# An antibody Fv against a Neisseriales head decoration protein

The target, a head decoration protein from Neisseriales: MHAQLKTEGSYQPVALLSGDAASAHLKPVVVLAGQALSAGAVLGTITASKKVLLSLAAASDGSEKPDLILAHDVDASAGDTDALAYFTGPFNSQALTLGTGHSLASVFEPLRAKGIYLD

Our starting Fv, numbered sequentially along each chain: VH: QVQLLESGGKLVKPGGSLRLSCAASGFTFSDYDMIWIRQAPGKGLEWISYISDSGDTIIYADSLMGRFTISRDNAKNSLYLQMNSLRTEDTAVYYCARAKSITLGGGPNIEYIDHWGQGTLVTVSS VL: DIVMTQSPLSLPVTPGEPASISCRSSQSLLFSGDVGYLEWYLQKPGQSPQLLIYLAMLRYSGVPDRFSGSGSGTDFTLKISRVEAEDAGVYYCMQSKEGPYTFGGGTKVEIK

The predicted pose of the binder on its target:
């Protein structure tokens, strides 16, 4: 189990990144209104709007394709919310949150093709 | 909803002492680092002191020269600022502020102020 | 300490027109990619400051999309695409890279 320590002294039981954090790169995203997600959520991108949400295998708007890893907790229940997501890097597969219809097996190659590697 | 309510500001003479309080509600106070910031009348914002969520880390602006003490009581959801040897240049509105932390997996913590109290006025005058 | 310099000091704006405020730091605030250790706050008349933008470019919850931030090194910009009357006040940038956190001197936006 990997753990991340906060500088404020809070306990962090599972690290999201595995190995060398220097290869993990962030980009800004707009999290779709209504989403409430934790760091490590596997996101898909809606083709028409470019907004992100938890990737569900049964979606048909483009977000069914695993695309990004949410970098921190986000509560978009009150509306669209800007946040950070990783588009590259090495990740601890046990720290991920997968949407309905996805498994580690189903997201492995789509994410690897984007430069996101699961341990 | 997040609320920060400062109190204790009043008129004091130079050399005097004053204790400011900040009552927090609407969030888990013990999970957040806290900051005191002041604004002299008609002037900009000045960060003056920081205390971590546990109270283990405390930082002061050099301009205070050891005259102020920050503390917190997590059981009472309260932040404090003890001000001693007050000077006329300490005249300001004092704000209690909450620091939001973003914990990136395996990466550094990122921290910024996301909520401010309404402020309490301290006037140091003869 | 990291010195933050804002310009202009005062910015009168006609309602409906764009506004642009600059902030410069004495050290790089680069965190990663397009993200920097810089926040923008608005202090409306008679109020305490409120967060608009965090990490140089991310709009805080409830902030209208007419506000946008950019920059990642030492030069940062806050833009308001169409100024409204409620946008009047003093805008401050703050570096969040290291303690003590330091503020720019402020930019007063006035609606003409």
């Amino acid at each position: 189990m990997h753990a991340q320590l906060k500088t404020e002294g809070s306990y962090q039981p599972v690290a999201l990144l595995s190995g060398d954090a220097a290869s993990a790169h962030l980009k800004p995203v707009v999290v779709l209104a209504g989403q409430a997600l934790s760091a490590g959520a596997v996101l898909g991108t809606i083709t028409a709007s470019k907004k992100v949400l938890l990737s569900l295998a049964a979606a048909s708007d483009g977000s069914e394709k695993p695309d990004l890893i949410l970098a921190h907790d986000v509560d978009a229940s009150a509306g669209d919310t800007d946040a950070l997501a990783y588009f590259t890097g090495p990740f601890n597969s046990q720290a991920l949150t997968l949407g309905t219809g996805h498994s580690l097996a189903s997201v492995f190659e789509p994410l690897r093709a984007k430069g996101i590697y699961l341990d | 909803q997040v609320q920060l309510l400062e109190s204790g500001g009043k008129l004091v003479k130079p050399g005097g002492s004053l204790r400011l309080s900040c009552a927090a509600s609407g969030f888990t106070f013990s999970d957040y680092d806290m900051i005191w910031i002041r604004q002299a009348p008609g002037k900009g914002l000045e960060w003056i002191s920081y205390i971590s969520d546990s109270g283990d880390t405390i930082i002061y602006a050099d301009s205070l020269m050891g005259r102020f003490t920050i503390s917190r009581d997590n059981a009472k959801n309260s932040l404090y600022l003890q001000m001693n040897s007050l000077r006329t240049e300490d005249t300001a509105v004092y704000y209690c502020a909450r620091a939001k932390s973003i914990t990136l997996g395996g990466g550094p913590n990122i921290e910024y102020i996301d909520h401010w109290g309404q402020g309490t006025l301290v006037t140091v005058s003869s | 300490d990291i010195v933050m310099t804002q310009s202009p000091l005062s910015l009168p704006v006609t309602p409906g027109e764009p506004a642009s405020i600059s902030c410069r730091s004495s050290q790089s605030l680069l965190f990663s990619g397009d993200v920097g250790y810089l926040e923008w706050y608005l202090q409306k008349p008679g109020q305490s400051p409120q967060l608009l933008i965090y990490l140089a470019m991310l709009r805080y919850s409830g902030v209208p999309d007419r506000f946008s931030g950019s920059g990642s090194g030492t030069d940062f910009t806050l833009k308001i695409s169409r100024v409204e009357a409620e946008d009047a006040g003093v805008y401050y940038c703050m570096q969040s890279k290291e303690g003590p956190y330091t503020f720019g001197g402020g930019t007063k936006v006035e609606i003409k």

Every structure and every effect of a substitution here is predicted by computer, not measured.

## 1. VH D53T + VH E111K + VL V35F

With these three substitutions, predicted affinity falls. Neither VH position has a steady target contact, before or after. In CDR-L1, V35 packs on target L84, and the phenylalanine also reaches K27 and P28. But the pose shifts, and VL M57 and L58 lose packing, so the ring may be crowding its neighbors. The starting Fv remains our working design.

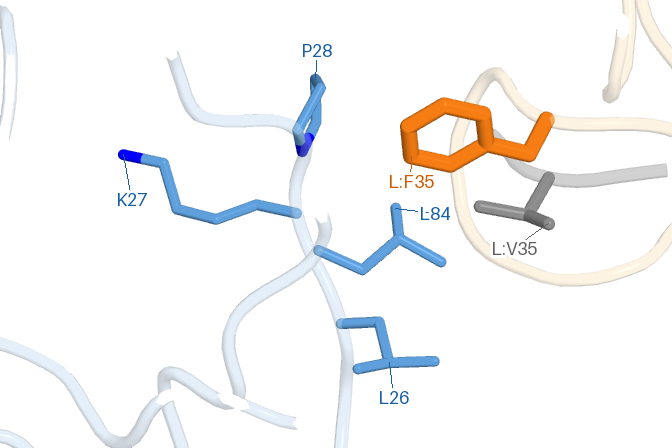
VL V35F beside target L26, K27, P28 and L84, with the old side chain gray, the new one orange and the target blue. Each close-up shows one of several predicted models, with close polar atoms joined by dashes; a bond that most other predictions lack is treated as absent in the text.

## 2. VH G107L + VH N109Y + VL Y54H

This combination is a large loss for predicted binding. Beforehand, the backbone of CDR-H3's G107 hydrogen-bonds to target Q4, N109 grazes Q4 and K6, and framework Y54 hydrogen-bonds to the target backbone at D82. The mutant cannot be placed reliably, so we can't tell which change matters.

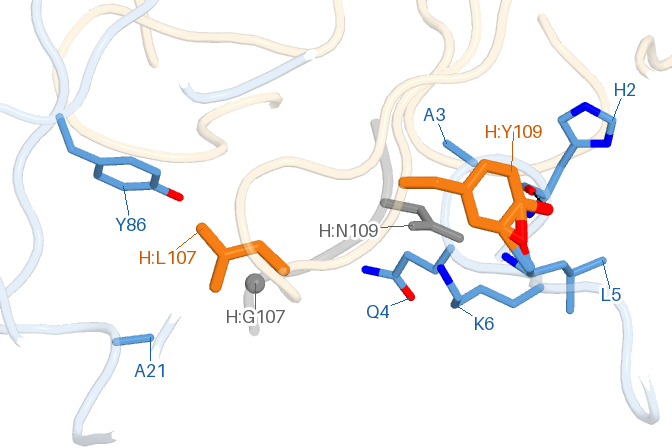
VH N109Y and G107L near target Q4 and K6.

## 3. VH G105M + VL M57L

This form of the binder is predicted to grip the target more tightly. G105, in CDR-H3, only brushes the surface. Methionine packs on target Q12, L16 and A39, while its backbone hydrogen-bonds to Y86 and the backbone of A71. In CDR-L2, leucine preserves the contact with target P28, and as the pose shifts, VH L104 gains target L84. A better-anchored loop is a plausible explanation, though we can't divide the credit. Both substitutions enter the working design.

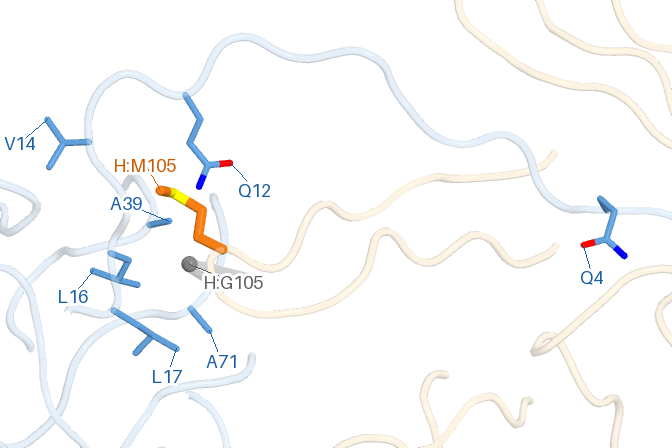
VH G105M among target Q12, L16, A39 and A71.

## 4. VH T57E + VH M105T + VL K97D

These substitutions reduce predicted affinity. Threonine at 105 keeps target L16 and Y86, but loses Q12, A39 and the backbone bond to A71. E57 only skims target L5, VL 97 stays out of contact, and VL L58 slips off target P28. Losing the A71 bond may contribute. We keep the working design.

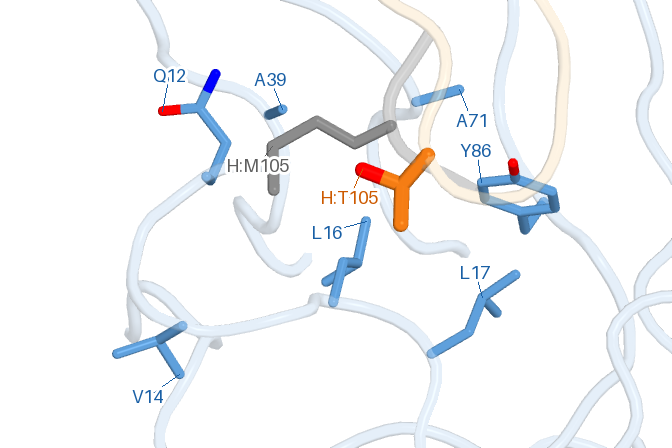
VH M105T near target L16, A71 and Y86.

## 5. VH I59N + VH G107V + VL R59K

The predicted effect on binding here is unfavorable. In CDR-H2, asparagine extends isoleucine's contact with target A3 to M1 and H2, while position 107 stays marginal. In CDR-L2, lysine retains the backbone hydrogen bond to target D82 but loses arginine's salt bridge, so positive charge alone may not suffice. VH L104 and M105 also lose some packing, and we set the mutant aside.

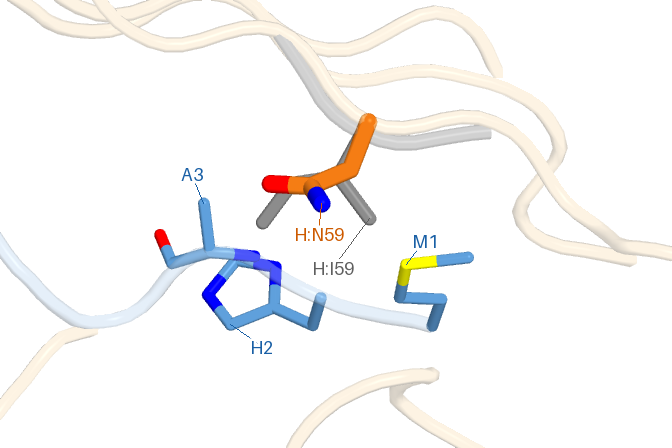
VH I59N beside target M1, H2 and A3, with the old binder laid onto the new pose.

## 6. VH I102E + VL V35F

This pair weakens modelled binding. I102, in CDR-H3, packs on target H72, and glutamate scarcely reaches it. F35 again adds target K27 and P28 to valine's contacts. Notice that extra contacts don't guarantee improvement, although the loss could equally come from putting a charge at 102. Neither is kept.

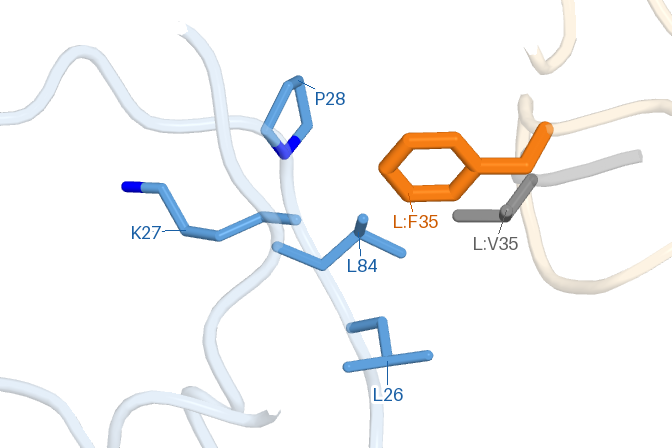
VL V35F against target L26, K27, P28 and L84.

## 7. VH L104V + VH N109Y

With these two CDR-H3 substitutions, predicted affinity falls sharply. L104 packs on target H72 and L84, whereas valine, one carbon smaller, merely grazes them. Y109 gains packing and a hydrogen bond with target K6, yet the pair still fares badly. Valine may be too short, or tyrosine may displace the loop.

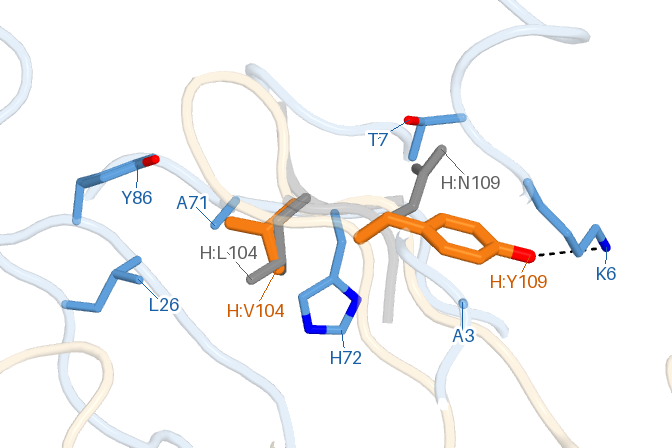
VH L104V and N109Y with target K6, L26, A71 and H72.

## 8. VH Y50L + VH T57N + VL R59L

This set is a loss for predicted binding. The two CDR-H2 positions make no steady contact in either form. Leucine at VL 59 gives up both the salt bridge and the backbone hydrogen bond to target D82, and neighboring L58 loses target A83. Removing the aspartate's charged partner is the likeliest cause.

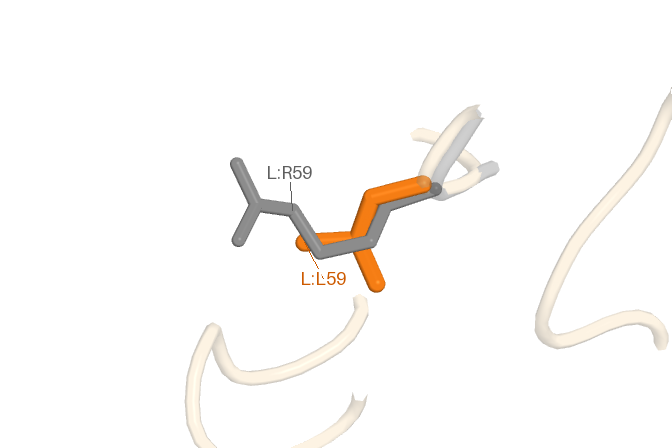
VL R59L, with the old binder laid onto the new pose and no target residue close enough to draw.

## 9. VH G106T + VH N109S + VL L58R

This mutant is expected to grip the target far less tightly. In the working design, G106 and N109 touch only lightly, but L58 packs on target P28, D82, A83 and L84. A charged arginine may suit that largely nonpolar patch poorly, though we have no dependable structure to check.

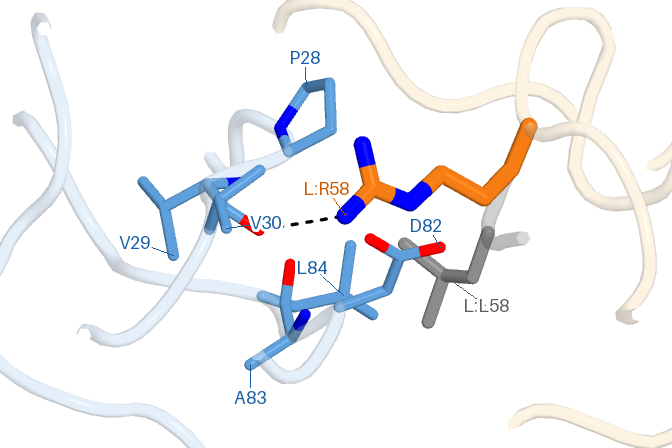
VL L58R by target P28, D82, A83 and L84.

## 10. VH L104I + VL K97R + VL E98Q

These substitutions enhance predicted affinity. Isoleucine keeps target H72 but lets go of L84. In CDR-L3, position 97 remains out of contact, and glutamine loses glutamate's faint touch on target H2 and A3. The pose shifts, but the contacts don't explain the gain. We carry all three forward.

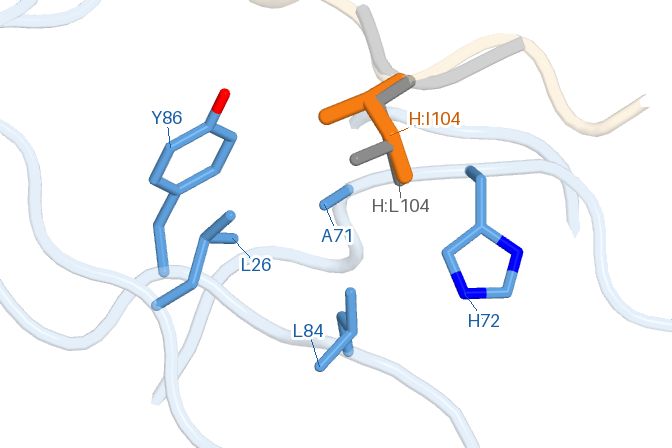
VH L104I among target L26, A71, H72 and L84.

## 11. VH G106S + VH I110V

For this pair, the computed effect on binding is unfavorable. Where glycine brushes target L17 and Y86, serine packs on L17 and hydrogen-bonds to the backbone of V14 and L17. Position 110 has no steady contact either way. Those new bonds look helpful, so the loss is unexplained, and the working design stands.

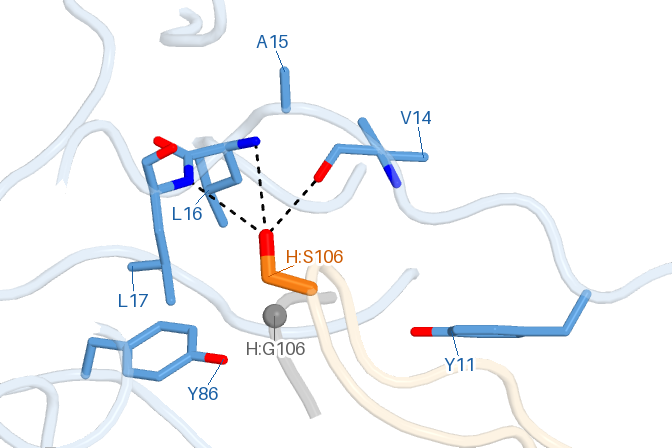
VH G106S near target V14, L16 and L17.

## 12. VH D33W + VL L58R + VL Y101V

This trio greatly weakens predicted binding, and no trustworthy pose emerges. Tryptophan removes the charge with which D33, in CDR-H1, pairs with target K6. Arginine again replaces the well-packed L58, while Y101 has no steady contact to lose. Either of the first two could plausibly account for the drop.

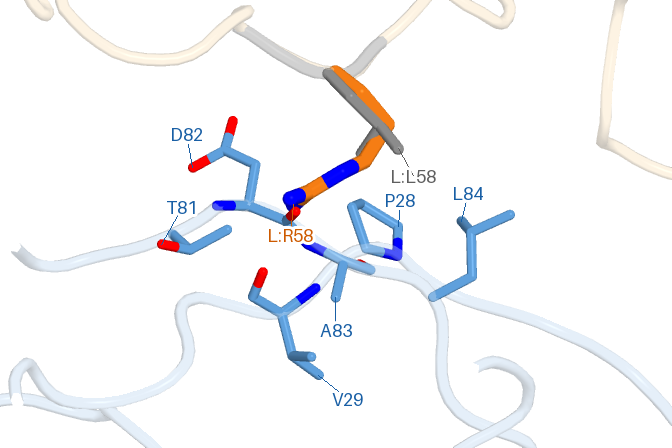
VL L58R near target P28, D82, A83 and L84, with the variant laid onto the earlier design's pose.

## 13. VH I102L + VL L58I + VL R59M

With these substitutions, predicted affinity falls steeply. L102 still packs on target H72. But I58 holds only target P28 and D82, losing A83 and L84, and uncharged M59 hardly meets D82. VL V35 and L57 lose packing too, despite new contacts from VL S32 and L55. CDR-L2 seems to need both leucine's shape and arginine's charge.

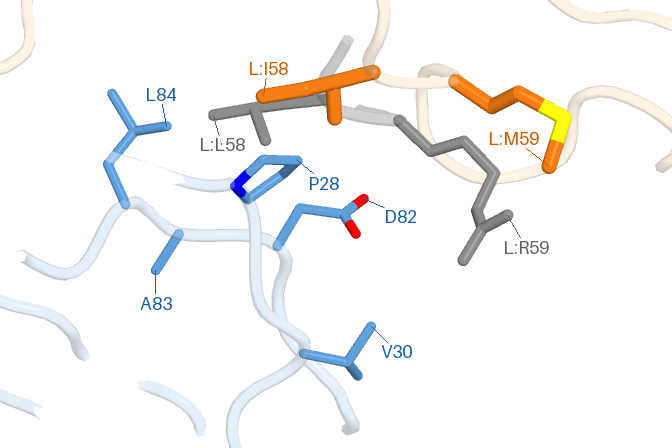
VL L58I and R59M beside target P28, D82, A83 and L84.

## 14. VH M105G + VH G106S + VL Y60A

This combination is a gain for predicted binding. Returning to glycine gives up target L16, A39 and Y86, but keeps the backbone bond to A71. S106 now hydrogen-bonds to the target backbone at L16 and L17, while VL 60 makes no steady contact. VH I104 gains target L26, as VH I102 loses H72 and VL L58 loses P28.

Recall that serine lost ground when methionine was its neighbor. Perhaps glycine lets it settle better, although the accompanying substitutions differ too. We keep all three.

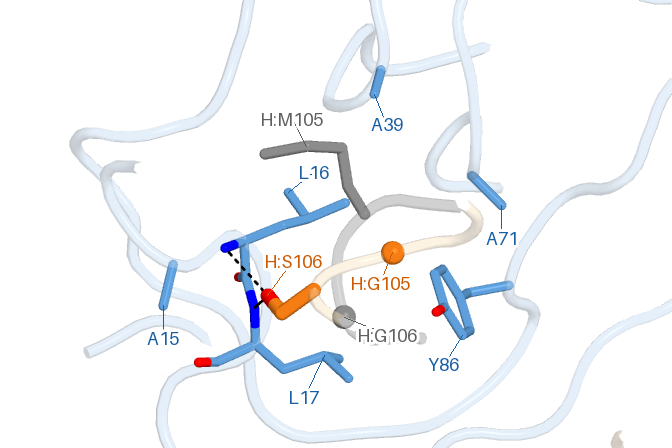
VH M105G and G106S near target L16, L17 and A71.

## What this target wants

That last mutant is our best design, predicted to bind far better than the starting Fv. Its net changes are VH L104I + G106S and VL M57L + Y60A + K97R + E98Q.

Its sequence: VH: QVQLLESGGKLVKPGGSLRLSCAASGFTFSDYDMIWIRQAPGKGLEWISYISDSGDTIIYADSLMGRFTISRDNAKNSLYLQMNSLRTEDTAVYYCARAKSITIGSGPNIEYIDHWGQGTLVTVSS VL: DIVMTQSPLSLPVTPGEPASISCRSSQSLLFSGDVGYLEWYLQKPGQSPQLLIYLALLRASGVPDRFSGSGSGTDFTLKISRVEAEDAGVYYCMQSRQGPYTFGGGTKVEIK

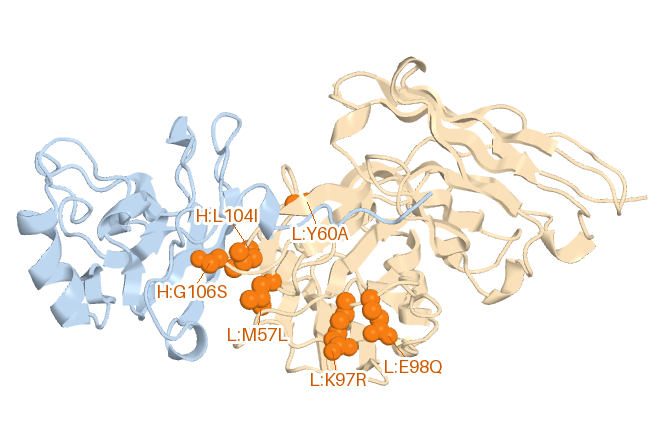
The final complex, with the target pale blue, the binder pale orange and side chains that differ from the start as orange spheres.

On VL, the predictions favor aliphatic side chains against the target's strands: V35 on L26 and L84, L57 on P28, and L58 on D82, A83 and L84. Next door, they favor arginine at 59, salt-bridged to target D82.

On VH, they favor isoleucine at 104 against target L26 and H72, a backbone bond from 105 to target A71, and a small hydrogen-bonding serine at 106, paired with G105, for the backbone of target L16 and L17. An acidic side chain, finally D53, meets target K6.

They argue against replacing VL L58, VL R59 or VH N109, enlarging VL V35 to phenylalanine, or shortening VH 104 to valine. Each was tested only alongside other substitutions, so these remain inferences.